# Side-chain swaps in a nanobody against ribosomal protein uL18

The target is bacterial large ribosomal subunit protein uL18: MKDKIEKRLRRKAHIKKVMKNNTKPRLCVFKSLNNIYAQVFSPDNNVLAQASSLSKGIKEKIKGHSGNVEAAKIVGMEIAELCKQKSIIDVAFDRNGYIYHGRVKALADAARENGLNF

The starting nanobody, numbered sequentially along the chain, is: QVQLQESGGGLVAAGGSLRLSCAASGNVSLIVKTGWYRQAPGKERELVASIWISGFTYYADSVKGRFTISRDNAKNTVYLAMASLKPEDTAVYYCAARDLNFRGGSPLDESAYQYWGQGTQVTVSS

Backbone model:
Amino acid sequence: MKDKIEKRLRRKAHIKKVMKNNTKPRLCVFKSLNNIYAQVFSPDNNVLAQASSLSKGIKEKIKGHSGNVEAAKIVGMEIAELCKQKSIIDVAFDRNGYIYHGRVKALADAARENGLNF
Amino acid sequence: QVQLQESGGGLVAAGGSLRLSCAASGNVSLIVKTGWYRQAPGKERELVASIWISGFTYYADSVKGRFTISRDNAKNTVYLAMASLKPEDTAVYYCAARDLNFRGGSPLDESAYQYWGQGTQVTVSS
């Protein structure tokens, strides 16, 4: 009984969150083994901005194991600037099911420190 | 601690071209973004162009199509190629750089940069 009610309440909260977030752009993160990506989508699912750690400049600057967090910081800084260029400040953050830790956290923190609100 | 040195300024006739250079020295491994600003007499300093280490660039509307920013990673130097120069481009041009660990400023604002060069004068005669 309690577990069934709690599942329903979580589903209701999720639906409400999704409906609220459909009115503003979404900052979506995904990562692979050695790279991290950020995309910002309009409520209509058009890509408004994107940044990734794939570039030669980032890869040359960041070598070794600790570089994955530093690459995520750069991606977060870049996506925030690209958003600012389009007058996008308020976004909904979508961690794409990843744990809010490591590279995902570094990207999100850098984006916030550089002017995105979420 | 990073030092930035601009060069390539001077006097040029309207319609002419110049290429500015911003050479970085010191602990340059942390620099992730470099920008060019300019300040005409009696006016506020304004962003002209910027480039991230990723290759992403920004240009002010007033210079789009006439100016090109580029980066030579081997020389730690950022260039501003200026073509079709107008008297309105007359200003002191400053190079500025942002460190990976710098936590200040708005992304498009001059407060986003912690290192600044001394400036180079560009004068475009009519």

All structures and outcomes here come from computational prediction, and real binding may differ.

## CDR3 and the flank of CDR2

What happens when the nanobody takes D99G and L100I together? In CDR3, Asp99 has no stable contact, while Leu100 rests on the target's Glu70, Lys73 and Ile74. The design ranks better and becomes the baseline. Gly99 grazes target Met77, and Ile100 stays on Glu70 and Ile74 while its backbone hydrogen-bonds to Lys73. Binder Ile31 loses its backbone bond to target Lys61. Shedding a charge near an acidic helix may help, as may isoleucine's shape, but the swaps cannot be separated.

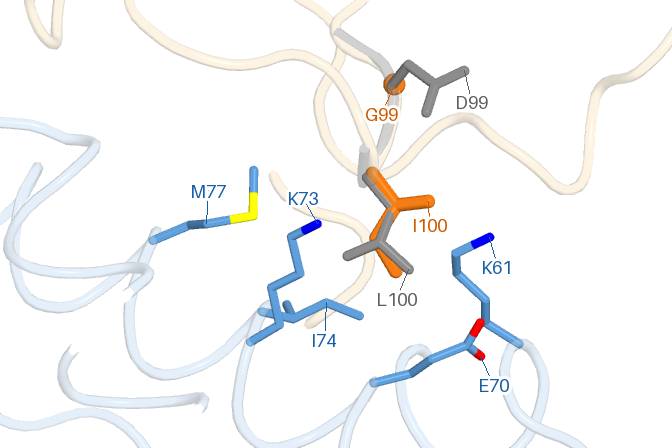
L100I and D99G near target Glu70, Lys73, Ile74 and Met77, with old side chains gray, new ones orange and target residues blue. The close-ups each come from a single predicted structure, whose polar contacts are dashed; the text goes by what most predictions agree on, which may be fewer bonds.

How does that baseline respond to Y58W and G104D? Tyr58 in CDR2 lies against target Gln85, and Gly104 in CDR3 has no steady partner. Predicted affinity decreases sharply, so the pair is dropped. The model cannot place the nanobody reliably, leaving no contacts to show whether the larger ring or the added charge matters.

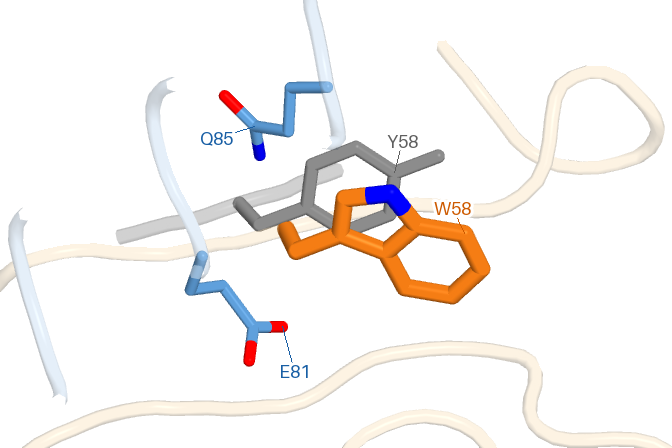
Y58W beside target Glu81 and Gln85.

What about L108I, which only moves a branch in a side chain? This CDR3 leucine sits against target Glu81 and Gln85. The variant ranks worse, and leucine stays. Ile108 keeps Gln85 but trades Glu81 for Lys84, suggesting that branching closer to the backbone fits this stretch of helix less well.

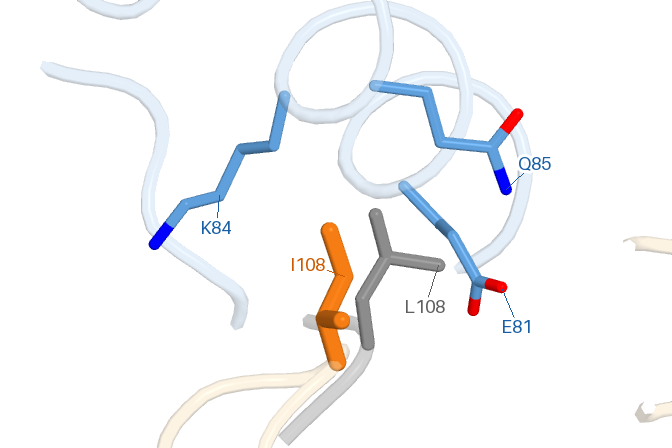
L108I with target Glu81, Lys84 and Gln85.

Where do Y58F and R98A lead? Tyr58 touches target Gln85, while Arg98 in CDR3 leans on Met77 and hydrogen-bonds to Asn114. The round ranks far worse and is set aside. No dependable binding arrangement emerges. Alanine can supply neither arginine's reach nor its side-chain hydrogen bond, but the missing tyrosine hydroxyl could also contribute.

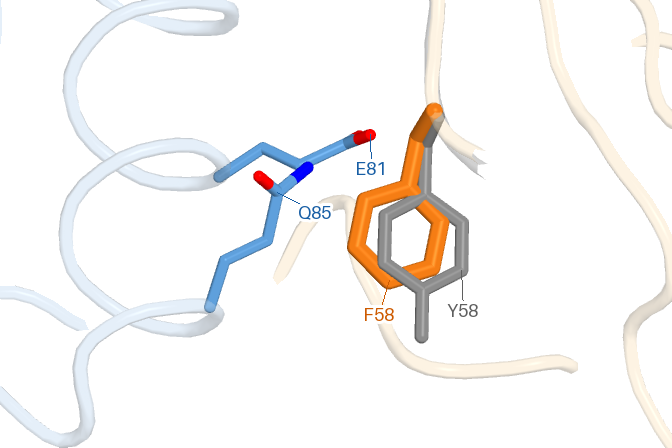
Y58F near target Glu81 and Gln85, with the variant laid onto the earlier design's pose.

## CDR2 and its partner loops

What does I53E do? Ile53 in CDR2 nestles against target Ile58 and Lys61. There is a large decrease in predicted affinity, and isoleucine is retained. The placement becomes uncertain. Glutamate might seem a partner for the lysine, but it probably pays to shed water beside the target's Ile58 and Ile74, with acidic Glu78 also nearby.

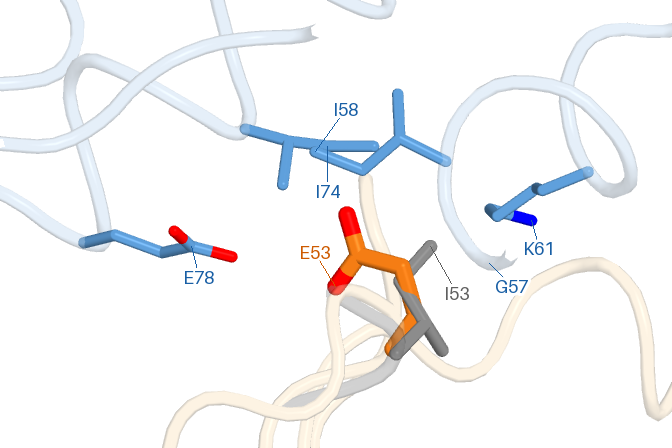
I53E near target Ile58, Lys61, Ile74 and Glu78, with the variant laid onto the earlier design's pose.

Suppose the swaps are Y58S and G104M: what follows? Tyr58 meets target Gln85, and Gly104 has no lasting contact. This design ranks worse and is not kept. Neither new residue holds a contact, and the nanobody shifts: its Ser54 leaves target Ile58, and its Pro107 leaves Glu81 and Asn114. Either swap could cause the movement, which seems to loosen packing in both loops.

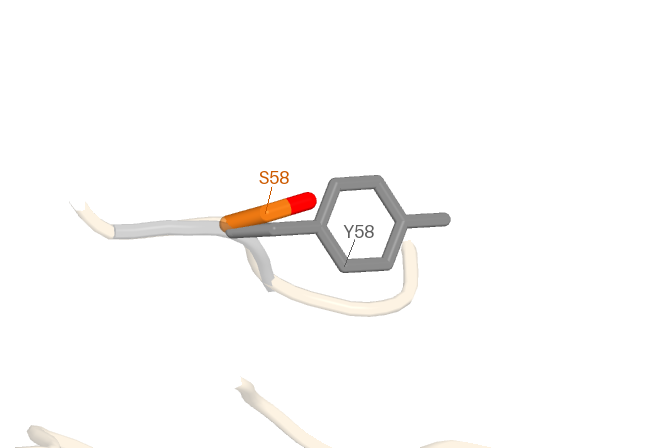
Y58S, with the old binder laid onto the new pose and no target residue close enough to draw.

How does W52Y, one aromatic for another, fare? Trp52 in CDR2 spreads over target Met77, Glu78 and Glu81 and hydrogen-bonds to Glu81. It ranks far worse, so tryptophan remains. The model finds no convincing fit for the variant. Tyrosine has a smaller ring and holds its donor elsewhere, so it probably cannot both cover this patch and make the bond.

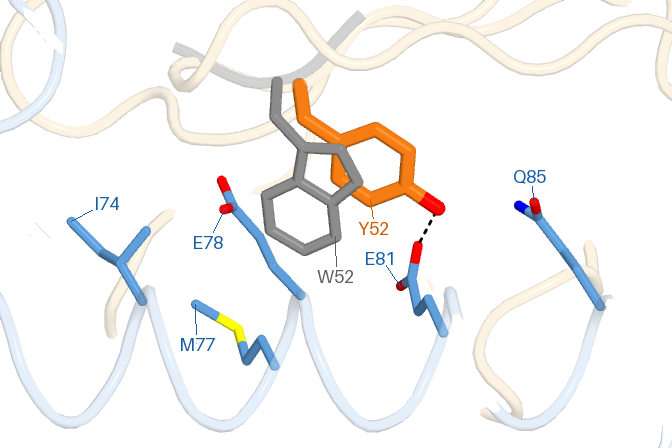
W52Y with target Met77, Glu78 and Glu81.

What comes of combining F56R, R98Y and I100R? Phe56 in CDR2 touches target Leu82. Arg98 engages Met77 and Asn114, and Ile100 lies on Glu70 and Ile74 with a backbone bond to Lys73. Predicted affinity decreases steeply, and the baseline stands. Without a trustworthy structure, no single swap can be blamed, though losing Arg98 and putting a positive charge beside target Lys73 are plausible costs.

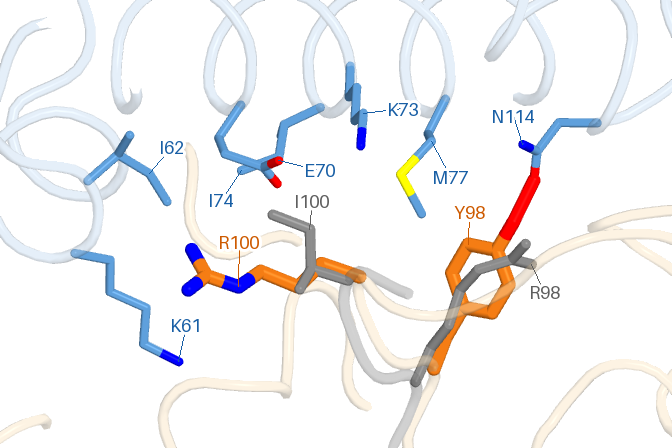
I100R and R98Y near target Glu70, Lys73, Ile74, Met77 and Asn114.

And the neighboring pair I53V and S54R? Both original residues touch target Ile58; Ile53 also meets Lys61, and Ser54 hydrogen-bonds to Glu78. The result ranks far worse and is discarded. Its position on the target is unresolved. Valine offers less packing surface, and arginine may be too bulky for the serine's space.

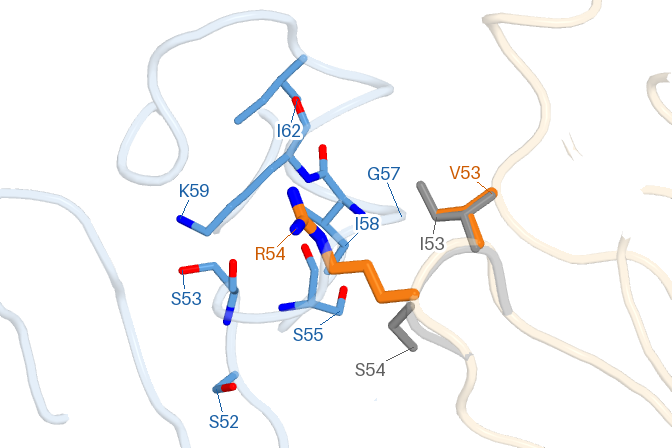
S54R and I53V near target Ser55, Gly57 and Ile58, with the variant laid onto the earlier design's pose.

## Across all three loops

What is the effect of L30Y, S54D and R98T? Leu30 in CDR1 only brushes target Lys61. Ser54 contacts Ile58 and Glu78, and Arg98 contacts Met77 and Asn114. Again predicted affinity decreases greatly, and none of the swaps is kept. The model settles on no clear complex. Aspartate would replace a hydrogen-bond donor with a like charge beside Glu78, and threonine lacks arginine's length, but their shares are unknown.

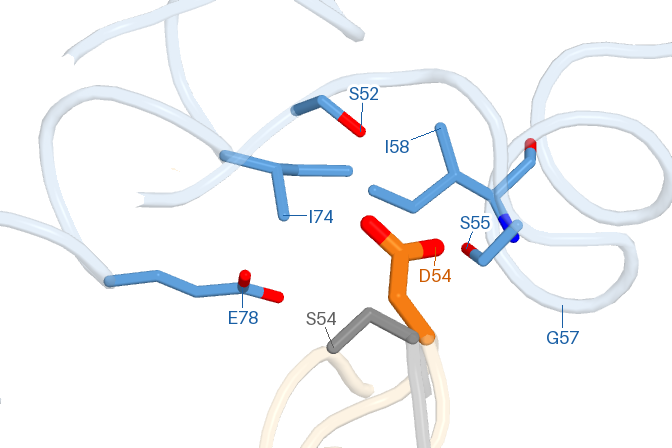
S54D near target Ile58 and Glu78, with the variant laid onto the earlier design's pose.

How do L30I, F56R and G105P work together? Leu30 skims target Lys61, Phe56 rests on Leu82, and Gly105 in CDR3 has no consistent contact. Predicted affinity increases, and all three enter the baseline. Arg56 keeps Leu82, packs against Glu78 and forms a salt bridge with it, and hydrogen-bonds to the backbone of target Gln50. Ile30 still just skims Lys61, while Pro105 lightly meets Glu113, Asn114 and Gly115.

Arginine offers the most visible explanation, since its stem can pack while its tip pairs with an acid, though proline may also help by stiffening CDR3. The earlier setback with F56R therefore probably came from its companions.

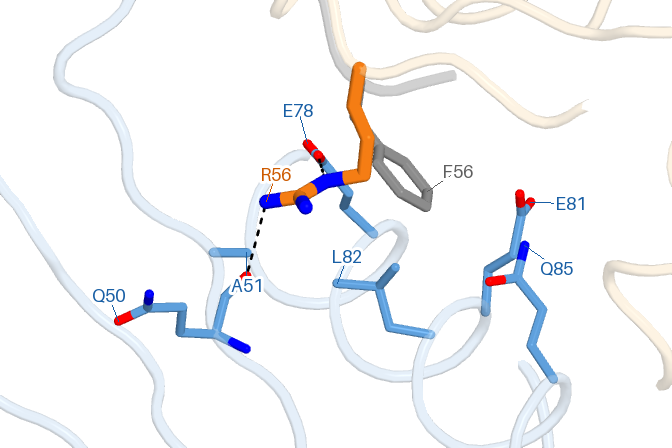
F56R with target Gln50, Glu78 and Leu82.

What do S50M, Y58W and G99S bring to this baseline? The binder's Ser50 grazes target Glu81, Tyr58 lies on Gln85, and Gly99 brushes Met77. The combination ranks worse and is left behind. All the new residues make only faint contact: Met50 with Glu81 and Gln85, Trp58 with Gln85, and Ser99 with Met77.

Elsewhere, binder Lys33 and Ile100 gain packing on Glu81 and Lys73 respectively, and Ser106 makes a backbone bond to Lys84. However, Arg98 leaves Met77 and Asn101 loses its bond to Lys73, losses that may outweigh the gains.

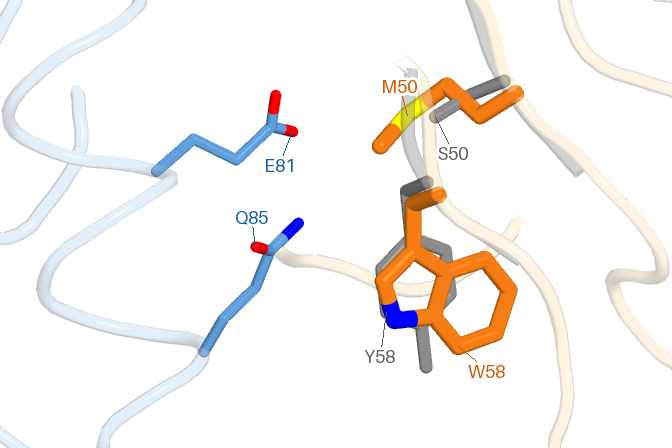
S50M and Y58W beside target Glu81 and Gln85.

## The CDR2 face and the middle of CDR3

What happens with W52N and Y58L? Trp52 covers target Met77, Glu78 and Glu81, bonding to the last, and Tyr58 contacts Gln85. The design ranks far worse, and both aromatics stay. Leu58 still reaches Gln85, but Asn52 retains only Glu78. Binder Ser54 gives up packing on target Ile58 and gains a bond to Ser55, while Arg56 loses packing on Glu78. Together with W52Y, this points toward the missing tryptophan, although Leu58 may contribute.

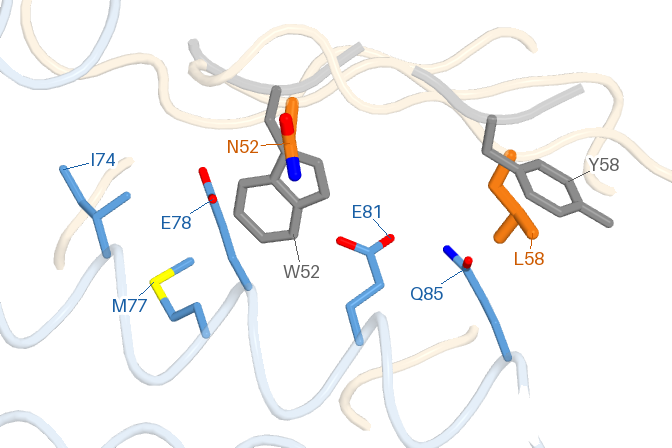
W52N and Y58L with target Met77, Glu78, Glu81 and Gln85.

What does G104S do alone? In the current baseline, Gly104 makes glancing contact with target Glu113 and Asn114. This version ranks better and is carried forward. Ser104 forms a backbone-to-backbone hydrogen bond with Glu113. Binder Pro105 gains a backbone bond to Lys84, Ile53 packs against Ile74, and Ile100 against Lys73. Because the new bonds use the binder's backbone, the small serine probably acts by favoring a loop shape that presents it well.

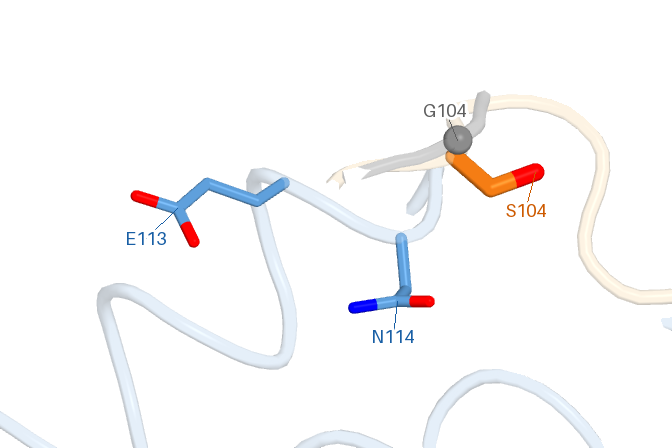
G104S beside target Glu113 and Asn114.

Where do S29G, G99E and P105S take the design? Ser29 in CDR1 and Pro105 make backbone bonds to target Lys61 and Lys84 respectively, while Gly99 grazes Met77. Predicted affinity decreases, so the baseline is unchanged. Gly29 and Ser105 hold no contacts, and Glu99 merely grazes Met77.

The binder's framework Asn73 gains packing on Lys61, Pro107 a backbone bond to Lys84, and Leu108 packing on Ile89. Yet Trp52 loses its bond to Glu81, Ser104 its bond to Glu113, and Arg98 its packing on Met77. Looser loops or the added acid could be responsible.

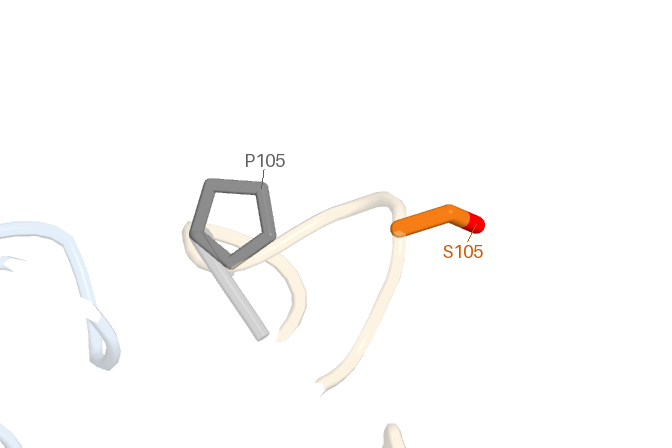
P105S, with the old binder laid onto the new pose and no target residue near enough to draw.

How do R56W and S104L compare with the baseline? Arg56 engages target Gln50, Glu78 and Leu82, and Ser104 bonds to the backbone of Glu113. They rank far worse and are rejected. Trp56 keeps only Leu82, and Leu104 rests on Asn114 without the bond to Glu113. The backbone bond to Lys84 passes from binder Pro105 to Pro107, which loses packing on Glu81 and Lys84. Nonpolar bulk apparently fails to replace the polar links, though each swap's share is unknown.

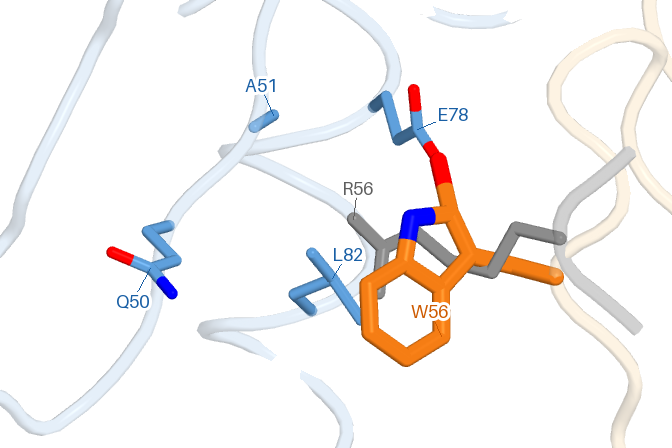
R56W with target Gln50, Ala51, Glu78 and Leu82.

## The assembled interface

The best design carries L30I, F56R, D99G, L100I, G104S and G105P, and ranks far better than the start, with a confidently modelled interface.

Its sequence is: QVQLQESGGGLVAAGGSLRLSCAASGNVSIIVKTGWYRQAPGKERELVASIWISGRTYYADSVKGRFTISRDNAKNTVYLAMASLKPEDTAVYYCAARGINFRSPSPLDESAYQYWGQGTQVTVSS

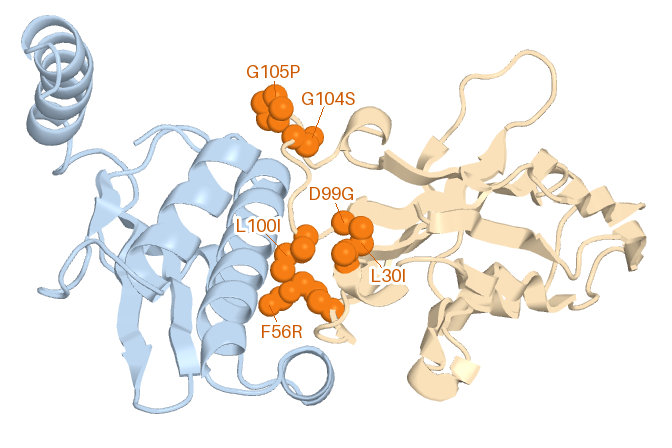
The whole final complex, with the target pale blue, the binder pale orange and side chains that differ from the start as orange spheres.

What, then, does uL18 want from a binder? The predictions favor covering its helical face from Glu70 to Gln85 with side chains that combine packing and polar bonds. Binder Trp52 spans Met77, Glu78 and Glu81, with positive Lys33 and Arg56 pairing with Glu81 and Glu78 respectively. Nonpolar Ile53 and Ile100 suit the area around target Ile74, and small, polar Ser54 bonds to Glu78. In CDR3, the predictions favor long Arg98 reaching Met77 and Asn114, small Ser104 beside Pro105 for backbone bonds to Glu113 and Lys84, and Leu108 against Glu81 and Gln85.

The clearest swaps to avoid, each tested alone, are tyrosine at binder position 52, glutamate at 53 and, less severely, isoleucine at 108. The predictions also lean against replacing Ser54, Tyr58 or Arg98, and against bulk or negative charge at 104, though that evidence comes only from combined swaps.